# A nanobody against a DUF5659 domain-containing protein

Our target was a DUF5659 domain-containing protein from Bacillaceae.

Target sequence: MSVNNIKNQLKTLCYYNNCEITHTFSKDGHPFLKVCCLKNTKTLQVTFVACQTIEYYEDVTKAASIIEKLINE

Starting nanobody: EVQLVESGGGLVQPGGSLRLSCAASGFPISYYFMSWVRQAPGKGLEWIGRIMGSVPALYNPSLESLVTISRDNSKNTLYLQMNSLRAEDTATYYCARALGMTGGSPNLGNMDVWGQGTTVTVSS

Every structure and binding outcome here is a computed prediction, not a measurement.

## The CDR1 and CDR3 loops

Let's begin with Y31→F in the binder's CDR1, numbering sequentially along each chain. This variant was predicted to bind more tightly than the start. Y31 had hydrogen-bonded to target D28 and rested against target F32. Phenylalanine gave up the hydrogen bond, kept F32 and added contact with target K27, which also gained a hydrogen bond from the backbone of binder S30. Those gains apparently outweighed the missing hydroxyl, and F31 was carried forward.

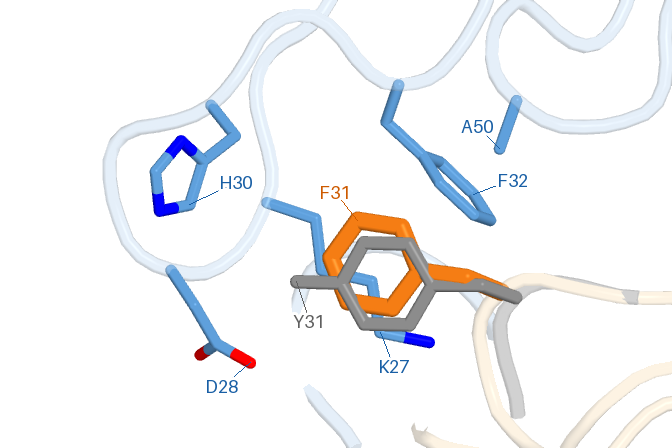
Y31→F, with the old side chain in gray, the new in orange, and target K27, D28, H30, F32 and A50 in blue. Each close-up shows one of several predicted models, with close polar atoms joined by dashes; the description keeps to bonds found in a majority of the models.

Next came G100→R in CDR3, which was predicted to be helpful. Glycine had offered only a backbone hydrogen bond to target C51. Arginine preserved it, while its long side chain lay against target Q52 and hydrogen-bonded to it. That extra reach probably explained the gain, and R100 joined the best design so far.

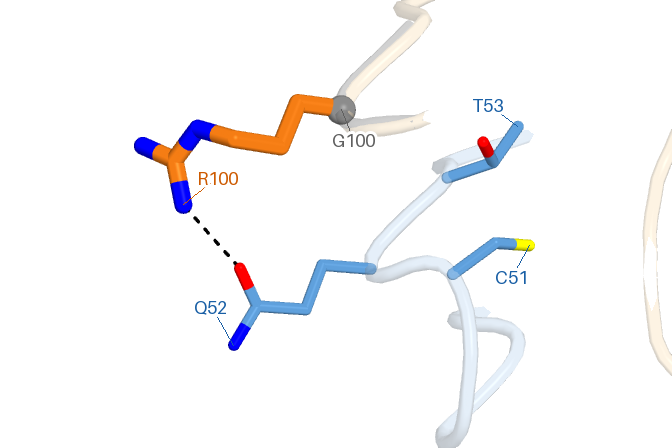
G100→R beside target C51, Q52 and T53.

The following variant paired Y32→F in CDR1 with L99→W in CDR3, and predicted binding stayed about level. Either ring at binder position 32 met target A50 and C51, so the hydroxyl looked dispensable. Tryptophan kept leucine's contact with C51 and reached target Q52, while binder F33 lost touch with C51. Gains and losses may have cancelled; neither mutation was kept.

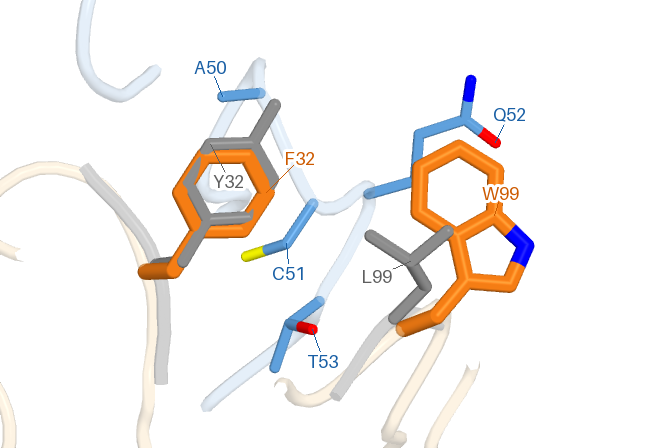
L99→W and Y32→F with target A50, C51, Q52 and T53.

What about M101→G, also in CDR3? This variant was predicted to bind more weakly than the best design so far. Methionine had leaned on target T53, with backbone hydrogen bonds to T53 and I54; glycine retained only the bond to I54. Binder R100 also lost its hydrogen bond to target Q52, and binder T102 its contact with target Y56, although the backbone of binder G103 gained a bond to target E55. The methionine side chain probably helped seat the whole loop, and it stayed.

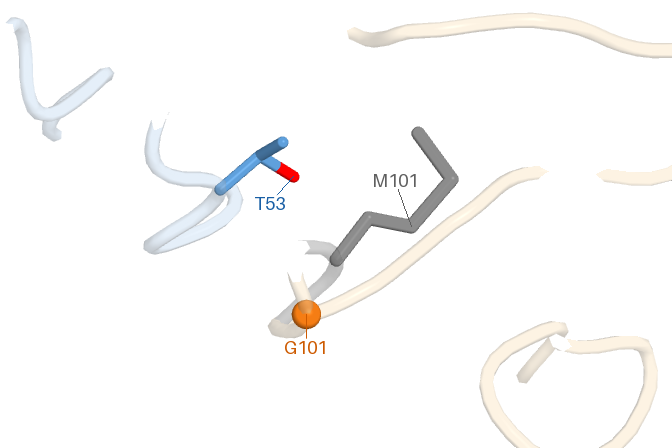
M101→G next to target T53.

## The target's helix and strand edge

V55→I in CDR2 and T102→V in CDR3 came together, and the pair was predicted to be helpful. In the best design so far, V55 had touched L70 on the target's helix; the longer isoleucine reached I66 as well. At binder position 102, trading a hydroxyl for a methyl preserved contact with target Y56 and added target I54. Both changes put more hydrocarbon against hydrophobic residues, so we cannot credit either alone. Both were carried forward.

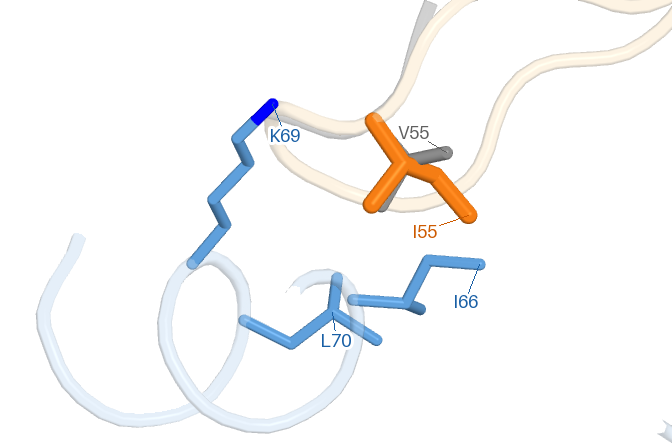
V55→I with target I66, K69 and L70.

With R100→T and G104→A, both in CDR3, the nanobody was predicted to bind far more weakly. Threonine held the backbone bond to target C51 but lost the hydrogen bond to target Q52, and binder V102 slipped off target I54. Position 104 made no lasting target contact either way. The loss of arginine may have mattered, or alanine may have strained a loop that needed glycine's flexibility. The pair was dropped.

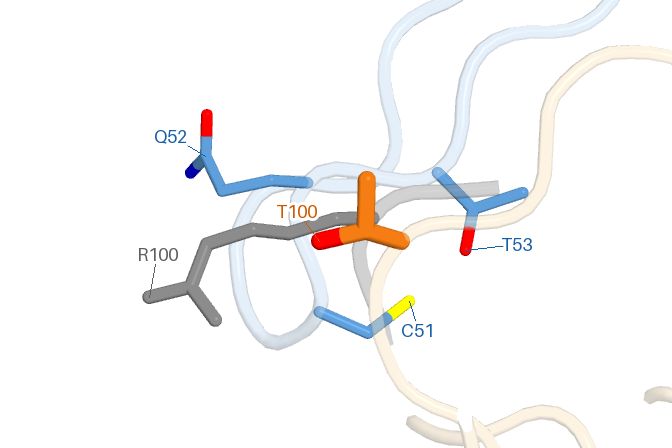
R100→T alongside target C51, Q52 and T53.

Back in CDR2, I55→L was predicted to be harmless. Leucine covered target I66 and L70, as isoleucine had, and added K69. Elsewhere, binder R100 gained a backbone bond to target T53, while binder V102 lost target I54. The helix seemed to accept either branched shape, and I55 remained.

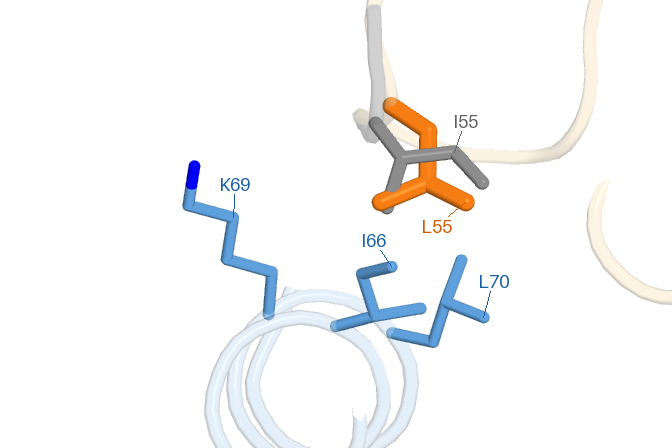
I55→L against target I66, K69 and L70.

## Around the target's F32 and F48

Now consider F33→L in CDR1, a mutation predicted to be very harmful. The phenylalanine ring had sat against target F48 and T53, whereas leucine only grazed C51, T53 and E55. The bond from binder S30 to target K27 disappeared too. Leucine is hydrophobic, but it apparently lacked the breadth to fill this space, so F33 stayed.

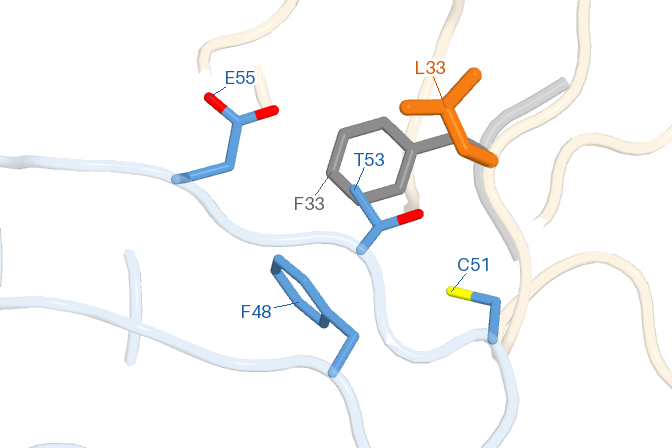
F33→L among target F48, C51, T53 and E55.

The variant carrying G53→F in CDR2 was predicted to bind much more weakly and was set aside. Glycine had just brushed target L70 and E73. With phenylalanine, the binder could not be placed reliably, so we have no new contacts to interpret. Crowding by the large ring is plausible, but only a guess.

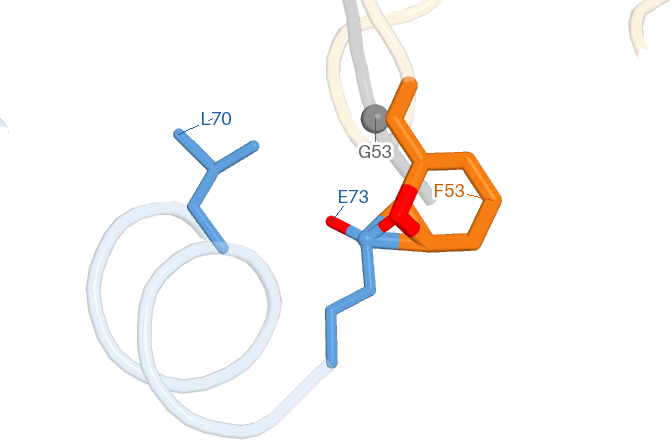
G53→F with target L70 and E73.

Next door, M52→S was predicted to do considerable harm. Methionine had nestled against target F32 and F48, a flexible nonpolar chain meeting aromatic rings. The serine variant gave no trustworthy model of the complex, though a short polar side chain would presumably leave that patch uncovered. M52 was retained.

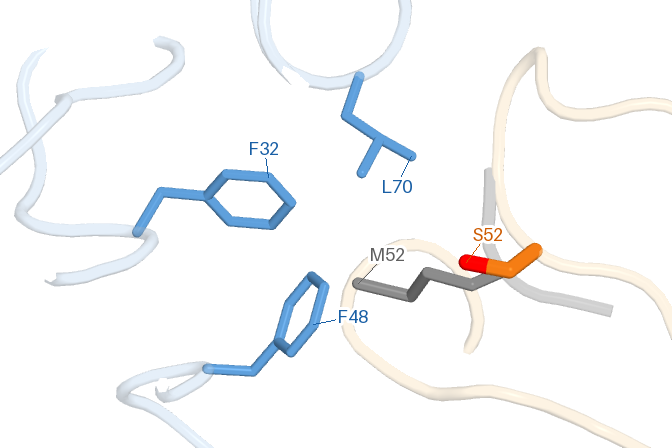
M52→S near target F32, F48 and L70.

Then came G53→R, for which the prediction was far weaker binding. Where glycine had hardly met the target, arginine touched its K27, F32, L70 and E73 and formed a salt bridge with E73. Binder I55 and R100 also gained contacts, with target F48 and Q52 respectively. But arginine brought its positive charge close to that of K27. Binder S30 and F31 lost their hold on that lysine, and binder S54 no longer rested against E73. Repulsion may have contributed, yet uncharged phenylalanine had also fared badly, suggesting that bulk or backbone shape was the shared problem. Glycine stayed.

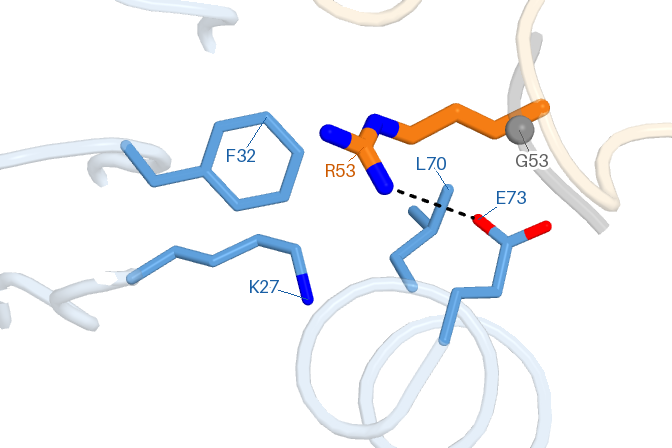
G53→R amid target K27, F32, L70 and E73.

Returning to CDR1, F33→M was predicted to be strongly harmful. Like leucine, methionine lost the ring's contact with target F48 and merely skimmed C51, T53 and E55. Binder S30 lost its bond to target K27, and binder S54 its packing against target E73. Even a long, flexible hydrophobic chain seemed a poor substitute for the flat ring, which was kept.

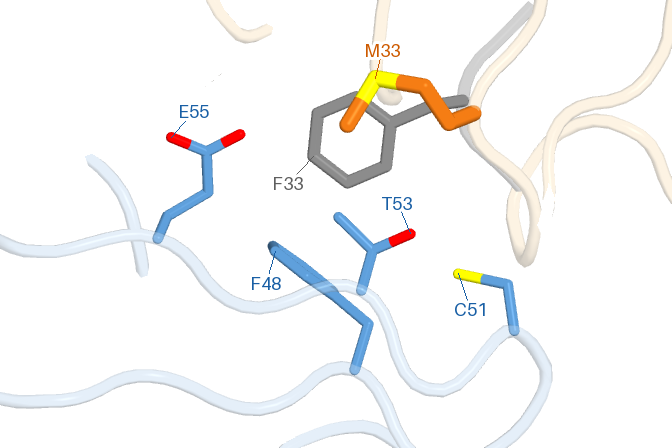
F33→M with target F48, C51, T53 and E55.

## Along CDR3

Near the base of CDR3, A98→I gave a variant predicted to bind more tightly, and it became the best design so far. Alanine and isoleucine alike only grazed target C51 and T53, so the direct contacts did not explain the gain. Farther away, binder M52 picked up target L70, while binder S54 lost a hydrogen bond to the backbone of target K69. The larger side chain may have adjusted how the loops sat.

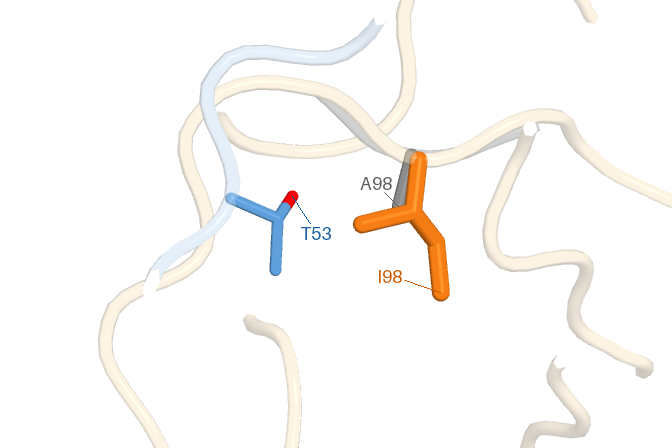
A98→I beside target T53.

Further along the loop, V102→I left predicted binding essentially unchanged. Valine had touched target I54 and Y56, whereas isoleucine touched only Y56. As with the L55 variant, losing that I54 contact carried no evident cost. V102 stayed in place.

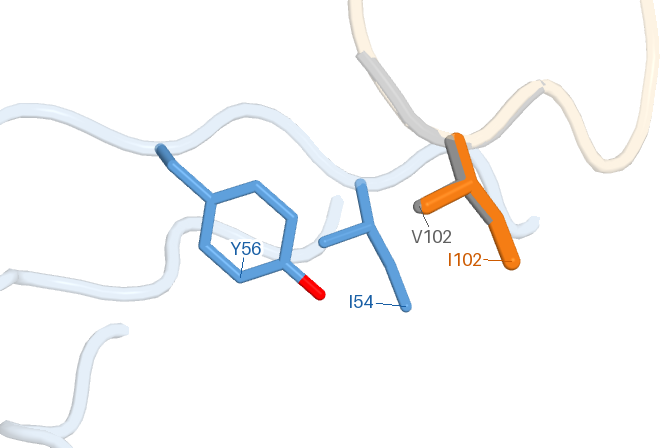
V102→I with target I54 and Y56.

How about a charge, with L99→K? The mutation was predicted to be harmless. Lysine met target C51 just as leucine had, probably through the hydrocarbon part of its side chain, and formed no salt bridge. It was not carried forward.

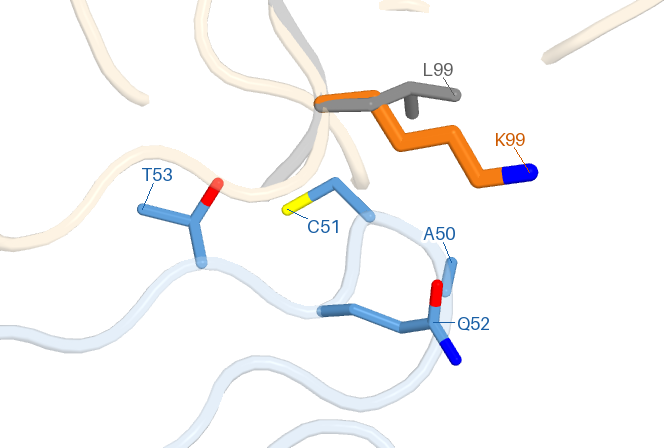
L99→K near target A50, C51, Q52 and T53.

At the same position, the L99→F variant was predicted to bind about as tightly as the best design so far. The ring kept target C51 and added Q52, as tryptophan had earlier. Extra contact here seemed to buy little, and leucine remained.

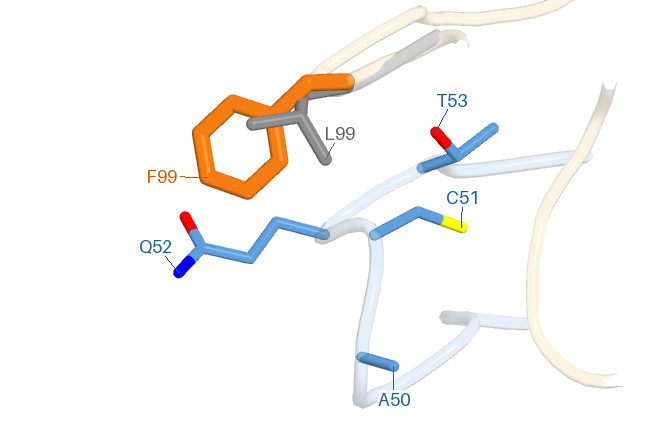
L99→F alongside target A50, C51, Q52 and T53.

## The whole interface

The best design overall combined Y31→F, V55→I, A98→I, G100→R and T102→V. It was predicted to bind far more tightly than the start, and its interface was modeled with confidence.

Final sequence: EVQLVESGGGLVQPGGSLRLSCAASGFPISFYFMSWVRQAPGKGLEWIGRIMGSIPALYNPSLESLVTISRDNSKNTLYLQMNSLRAEDTATYYCARILRMVGGSPNLGNMDVWGQGTTVTVSS

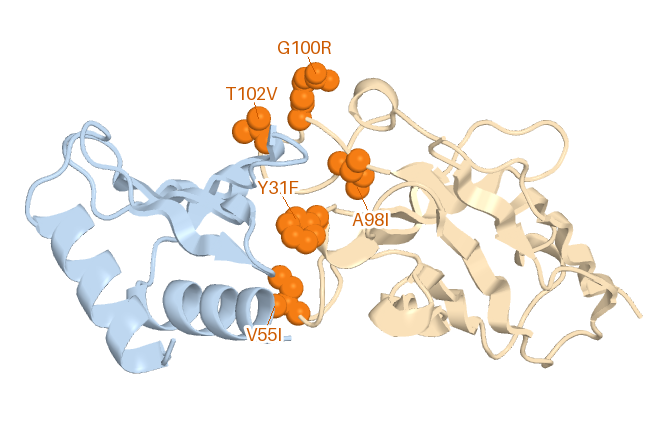
The final complex, with the target in pale blue, the binder in pale orange, and side chains that differ from the start as orange spheres.

So what does this target want from a binder? The predictions favored an aromatic ring at binder position 33 against target F48 and T53, and methionine at 52 across target F32 and F48. They preferred phenylalanine to tyrosine at binder position 31, and accepted isoleucine or leucine at 55 against the target's helix.

In CDR3, they favored backbone hydrogen bonds to target C51, T53 and I54, supported by binder M101 and by an arginine at 100 reaching target Q52. Isoleucine was preferred to alanine at 98, for unclear reasons. Valine or isoleucine served at 102, and position 99 tolerated aliphatic, aromatic and positively charged side chains. Salt bridges from binder R50 to target E55 and from binder R71 to target E73 appeared in both the starting and final models, but were never tested by mutation.

The predictions argued against replacing the ring at 33 with an aliphatic chain, stripping back either methionine, putting a bulky residue in place of G53, or combining threonine at 100 with alanine at 104. Here, added contacts alone were no assurance of tighter predicted binding.